A binder for this site on the HopJ type III effector protein must cover exposed aromatic and sulfur-containing side chains while accommodating the polar and charged groups around them. Burying the first kind is usually favorable, but burying the second costs energy unless new partners replace the lost water. All structures and binding effects described here are computed, not measured.

Target sequence: MEEQLRGLITGLKENSVTFNDVIDFIQTRYWHQPTAFKNGEAYNEATQNQGSAKVFAFARLNNLTAEDTLYLFAEHYLSVLENPNAADHQNIRQFIAHGWPGVVFEGEALMVK

Starting design, a 76-residue helical minibinder: SERNKRLAKIFKAILKILRALGYKLDDSDEDELFVNFMALEKKNSGKGYTDEQKVEIYAPLLDEAIKNGLKDVLSQ

In silico complex, binder last:
Amino acid sequence: MEEQLRGLITGLKENSVTFNDVIDFIQTRYWHQPTAFKNGEAYNEATQNQGSAKVFAFARLNNLTAEDTLYLFAEHYLSVLENPNAADHQNIRQFIAHGWPGVVFEGEALMVK
Amino acid sequence: SERNKRLAKIFKAILKILRALGYKLDDSDEDELFVNFMALEKKNSGKGYTDEQKVEIYAPLLDEAIKNGLKDVLSQ
Repeated sequence: MEEQLRGLITGLKENSVTFNDVIDFIQTRYWHQPTAFKNGEAYNEATQNQGSAKVFAFARLNNLTAEDTLYLFAEHYLSVLENPNAADHQNIRQFIAHGWPGVVFEGEALMVK
Repeated sequence: SERNKRLAKIFKAILKILRALGYKLDDSDEDELFVNFMALEKKNSGKGYTDEQKVEIYAPLLDEAIKNGLKDVLSQ
């Protein structure tokens, strides 16, 4: 997994990997259950934003930096950078503002296969 | 954690049984089963079952859950 993860991150930094590719990468390697989580000032119910739940849980399990974690959002991270005053993608914007200390899960969103 | 590794092995064994029964399980199907598996584990964690007993007890319960609650996503 570590070599494949490095390749994924390299592709993300080169803009050759989409968010759907990231989600597929996670879903083939982890079982997911809906899980509520806090991210900065945002609170996400178990019925909300579970793509973000997968990215943050995956990144924490793999000890990724905040920078590499942001790259996992792929084209959505780029959209946030290009539109700093927009209100979309709140989980990305909250993570930029608060980093890892602002992220608290209420349970285990992912279990490695 | 070691608990999570044991649970993953139990769930993987259950998935093998379900596939042997003929179910075609994609990632979405496995996630739905995982939710039900974790609910069963929460309910039964204090009952002293061995890992093998958990497979034997949970597999038929998940089979029944598929038959009663899982619809168009499981091709049986």

The binder's first two helices face the target's Trp31 and Met111. Each mutant edits the best binder so far, called the working design, and is compared with it.

## Mutant 1

D27N and D31G remove two carboxylates from helix 2. Asp27 forms a salt bridge with the target's Lys113, and Asp31 rests on the target's His32 and hydrogen-bonds to its backbone. The mutant greatly outperforms the start in silico and becomes the working design. Asn27 meets the target's Gln27 and hydrogen-bonds to Thr28, while Gly31 has no steady partner. Thinning an acidic cluster may help, but neither edit is isolated.

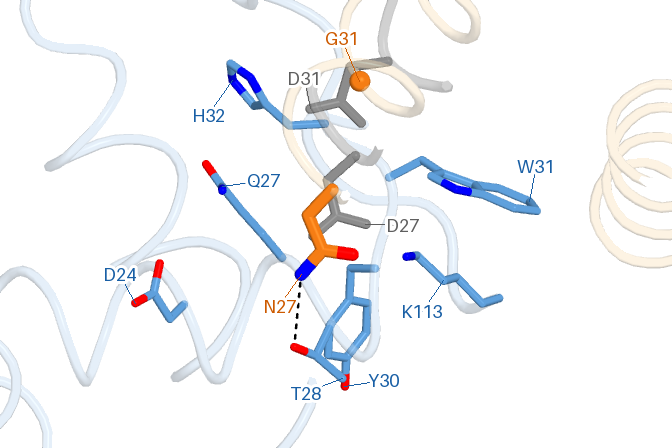
D27N and D31G near target Gln27, Thr28, His32 and Lys113, with old side chains gray, new ones orange and target residues blue. Here and below, any dashes link polar atoms that lie close in one sampled model; some don't hold up in repeat predictions, and the text doesn't count them.

## Mutant 2

N4I, A8F, F34Y and M38L alter four residues touching the target's Met111. Asn4 also hydrogen-bonds to Glu108, Ala8 grazes Trp31 and Val112, Phe34 covers Trp31 and His32, and Met38 reaches Gln33. The predicted effect is strongly negative. No reliable bound arrangement emerges, perhaps because the added ring and hydroxyl crowd the interface.

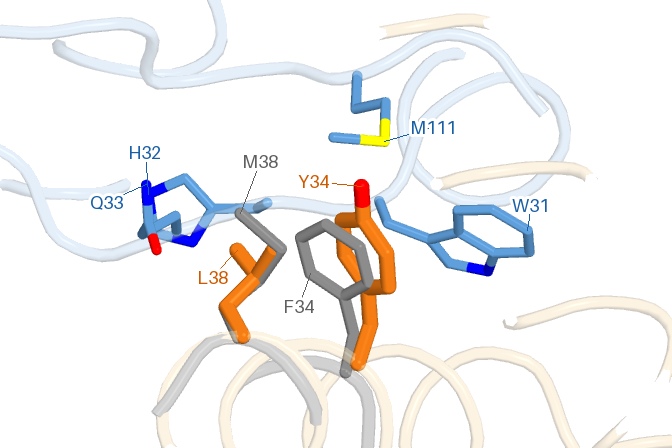
F34Y and M38L laid onto the earlier pose, beside target Trp31, His32, Gln33 and Met111.

## Mutant 3

N4D and L7P replace two neighbors of the target's Met111, including the hydrogen-bond partner of Glu108. This mutant is expected to be a much weaker binder. Asp4 loses its contacts, plausibly repelled by the target's glutamate. Pro7 still touches Met111, but proline lacks the backbone NH that a helix uses.

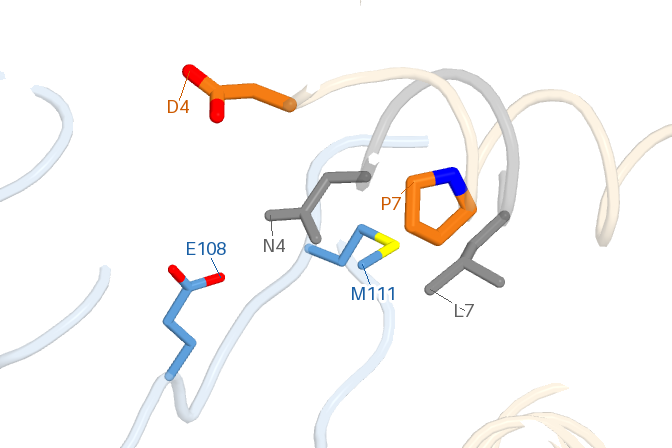
N4D and L7P beside target Glu108 and Met111.

## Mutant 4

Y23H and G31D change residues without steady target contacts, and V35A trims a side chain touching the target's Pro34. The combination is predicted to be advantageous and is carried forward. Asp31 regains its hold on the target's His32 and hydrogen-bonds to Gln27. Ala35 and Phe34 now meet the target's Gln33, while His23 makes no contact. Since aspartate returns in an improved design, D27N seems the likelier source of the earlier gain.

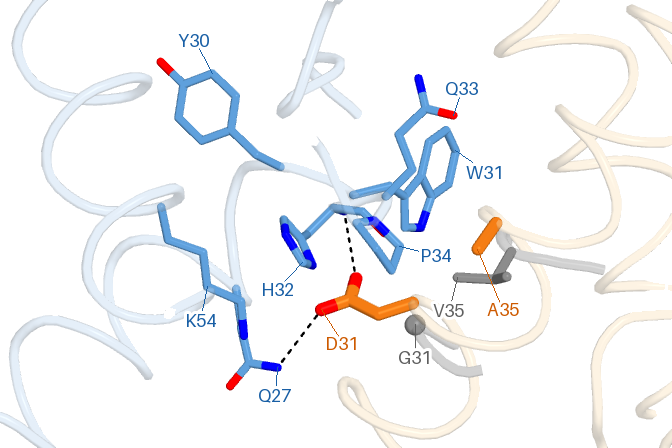
G31D and V35A near target Gln27, His32, Gln33 and Pro34.

## Mutant 5

F11V shrinks a ring lying on the target's Trp31, and D31Q lengthens the partner of Gln27 and His32. F34Y adds a hydroxyl to the ring spanning the target's Trp31, His32, Gln33 and Met111. By the model, binding is far less likely. The complex has no dependable geometry, and lost aromatic packing is only one possible cause.

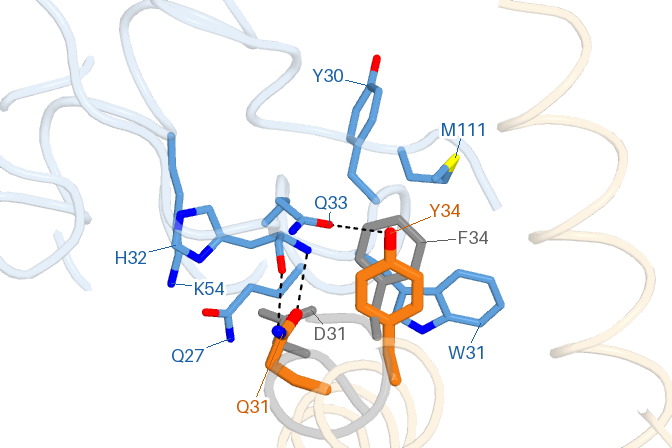
F34Y and D31Q near target Gln27, Trp31, His32, Gln33 and Met111.

## Mutant 6

A13I, S45P and D51I change positions with no steady target contact. The mutant underperforms in silico. The new residues also stay clear of the target, yet contacts rearrange elsewhere: Asp31 gains a salt bridge to the target's Lys54, and Leu7 leaves Met111. An indirect effect on the fold, perhaps from proline in helix 2, could be responsible.

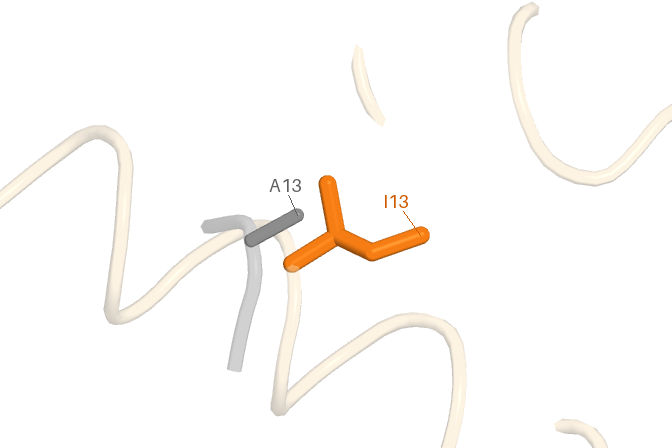
A13I, with no target residue close enough to draw.

## Mutant 7

S28D, D29M, E32K and L33I all fall in helix 2, and of the old residues only Ser28 brushes the target, at Gln27. The predicted effect is positive, so this becomes the working design. Asp28 takes over from Asp31 in hydrogen-bonding to that glutamine. The other three make no steady contact, though removing two acids may ease repulsion within the helix.

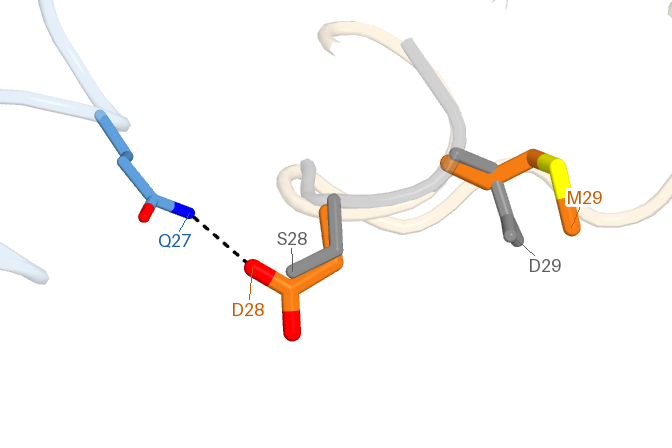
S28D and D29M beside target Gln27.

## Mutant 8

N4D, A8R, F11D and F34M replace the partner of the target's Glu108, the alanine beside Met111 and both rings on Trp31. The set is predicted to be severely damaging. The binder shifts, the three newly charged residues find no steady partners, and Met34 keeps only the target's Gln33. Charges probably substitute poorly for nonpolar packing here.

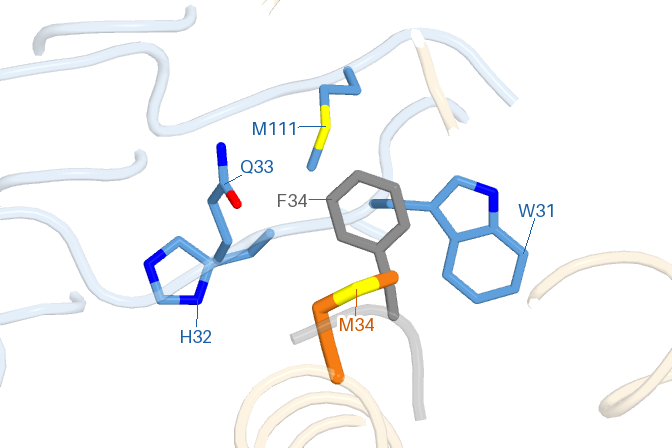
F34M near target Trp31, His32, Gln33 and Met111.

## Mutant 9

F11L, K12R and L15F change three residues resting on the target's Trp31, and A35P changes one touching Gln33. A much weaker binder is expected. Leu11 and Phe15 still contact the tryptophan and Arg12 hydrogen-bonds to the backbone of the target's Lys113, but Met38 leaves Met111. Pro35, only grazing the target, may distort helix 2.

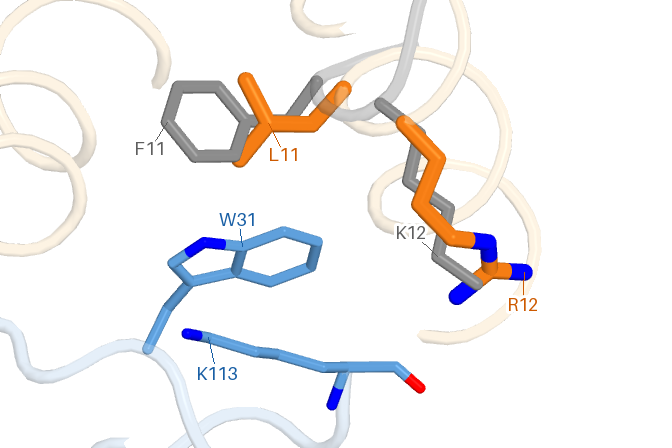
K12R and F11L beside target Trp31 and Lys113.

## Mutant 10

K12R, at the contact with the target's Trp31, is now paired with D31S, at the contact with His32. These edits are predicted to be tolerated, without a gain, and are not kept. Arg12 still lies on the tryptophan, and Ser31 preserves the backbone hydrogen bond. Position 31 apparently needs no charge, and K12R alone is unlikely to explain mutant 9.

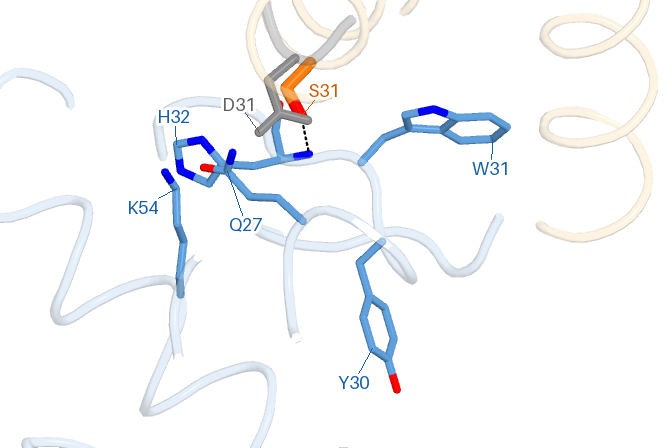
D31S near target Gln27, Trp31, His32 and Lys54.

## Mutant 11

R6E and E64Y alter residues in helices 1 and 3 that have no steady target partner. The predicted effect is neutral, and the working design stands. Neither replacement engages the target, which probably explains the indifference.

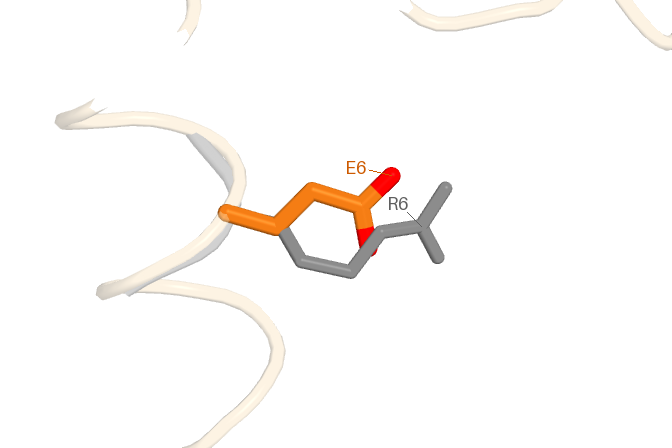
R6E, with no target residue near enough to show.

## Mutant 12

A8Y enlarges the alanine grazing the target's Trp31, Met111 and Val112, while D31E extends the partner of His32 by one methylene. The mutant underperforms badly in silico, and the model cannot place it confidently. Tyrosine may not fit, and glutamate, like glutamine before it, may overreach a backbone that aspartate and serine meet comfortably.

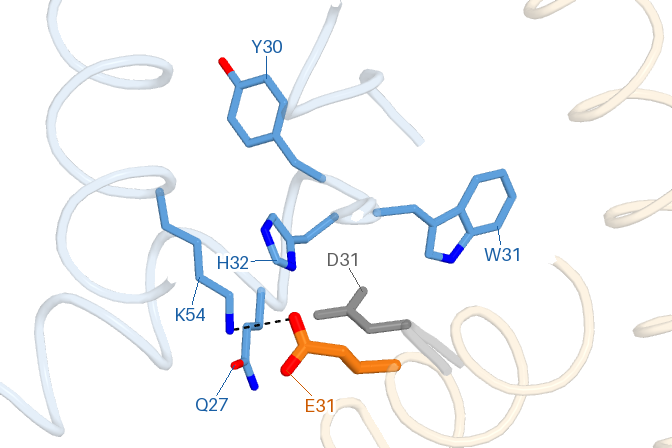
D31E near target Gln27, Trp31, His32 and Lys54.

## Mutant 13

A8M changes that same alanine, and L15Y replaces a leucine lying against the target's Trp31. Binding becomes far less likely, by the model, with no trustworthy pose. Both edits add bulk near the tryptophan, suggesting that the light touch of Ala8 reflects a narrow gap with little room to fill.

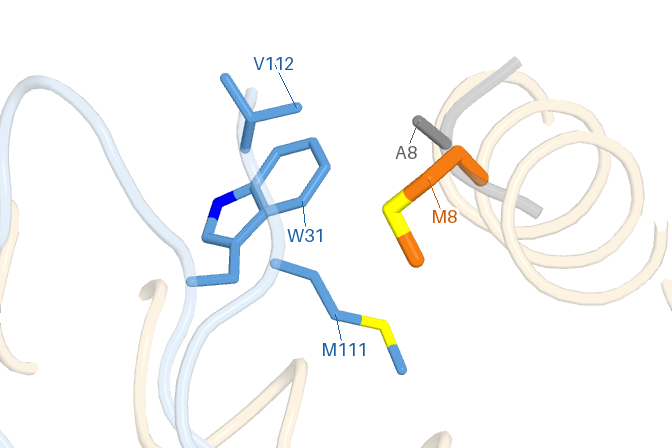
A8M beside target Trp31, Met111 and Val112.

## Mutant 14

L7W and L15V resize residues on the target's Met111 and Trp31, respectively. N27I replaces an amide that now touches the target's Gln27 and hydrogen-bonds to Lys113, and F34Y again alters the central ring. The predicted effect is sharply negative. As with both earlier Tyr34 mutants, no convincing complex forms. A hydroxyl buried without a partner could explain this, although F34Y never appears alone.

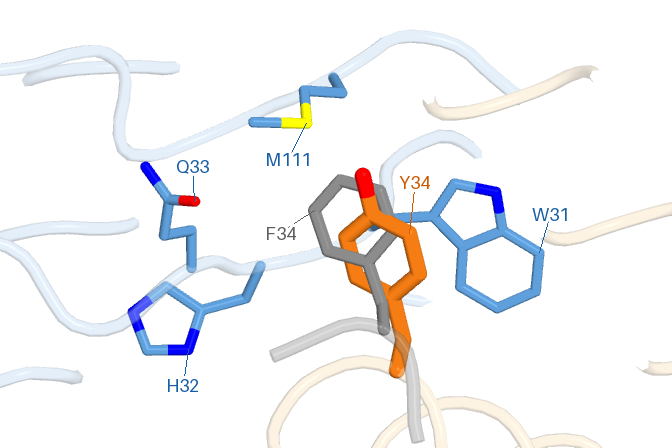
F34Y beside target Trp31, His32, Gln33 and Met111.

## Mutant 15

N4R, K12S and M38Y replace residues touching the target's Glu108 and Met111, its Trp31, and its Gln33 and Met111, respectively. The result is expected to be a far weaker binder. Arg4 forms a salt bridge with Glu108, but it and Tyr38 both lose Met111, and Ser12 scarcely reaches Trp31. The ion pair apparently cannot repay the lost packing.

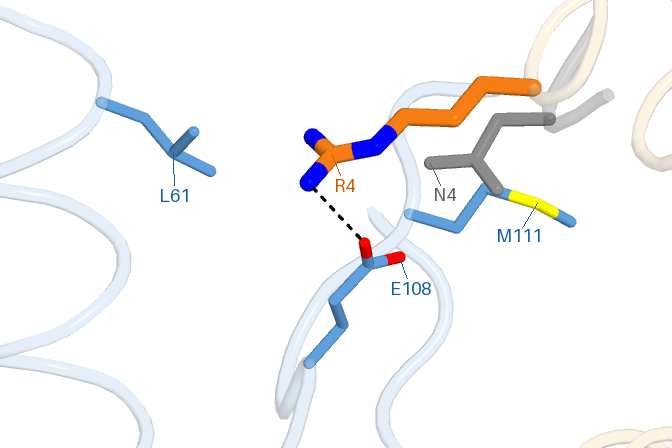
N4R near target Leu61, Glu108 and Met111.

## Mutant 16

N4Q lengthens the partner of the target's Glu108 and Met111. N27H and D28E change its Gln27 contacts, and E30V removes a hydrogen bond to its Trp31 and a salt bridge to Lys113, which Asn27 also holds. These edits are predicted to be highly damaging. Gln4 keeps Glu108 but loses Met111, His27 and Val30 make only glancing contact, and Glu28 makes none steadily. The dismantled polar network is a likely cause.

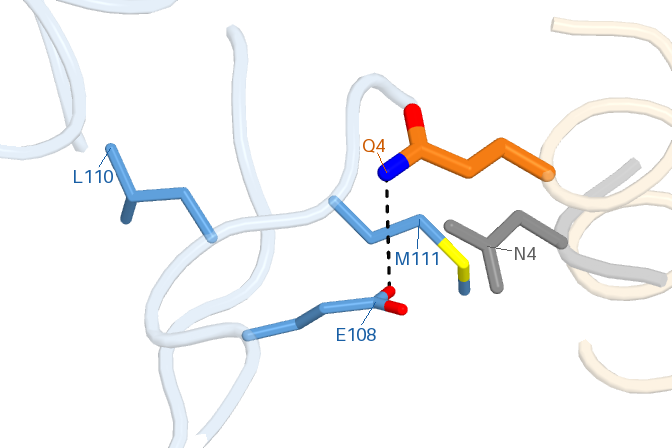
N4Q near target Glu108, Leu110 and Met111.

## The final design

Mutant 7 is the best overall, carrying Y23H, D27N, S28D, D29M, E32K, L33I and V35A. It far outperforms the start in silico, and its interface is confidently predicted.

Final sequence: SERNKRLAKIFKAILKILRALGHKLDNDMEDKIFANFMALEKKNSGKGYTDEQKVEIYAPLLDEAIKNGLKDVLSQ

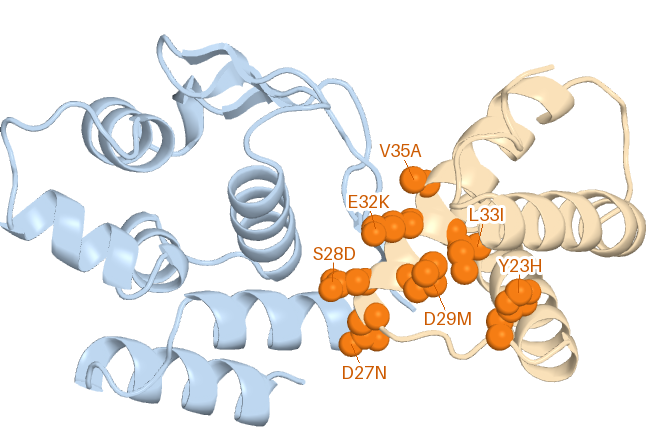
The final complex, with the target pale blue, the binder pale orange and side chains that differ from the start as orange spheres.

Because the edits come in groups, preferences at single positions remain inferences. The predictions favor close packing on the target's Trp31 and Met111. Binder Phe11, Leu15 and a long side chain at 12 cover the tryptophan, Leu7 and Met38 cover the methionine, and Phe34 spans both. Small alanines suit positions 8 and 35.

Around this core, the predictions favor polar groups of the right reach. Binder Asn4 meets both Glu108 and Met111, Asn27 and Asp28 engage Gln27, and Glu30 links Trp31 with Lys113. Aspartate or serine at 31 fits the target's His32 backbone. The model disfavors designs with bulk at 8, tyrosine at 34, longer side chains at 31, charges in the nonpolar core or prolines within the binding helices.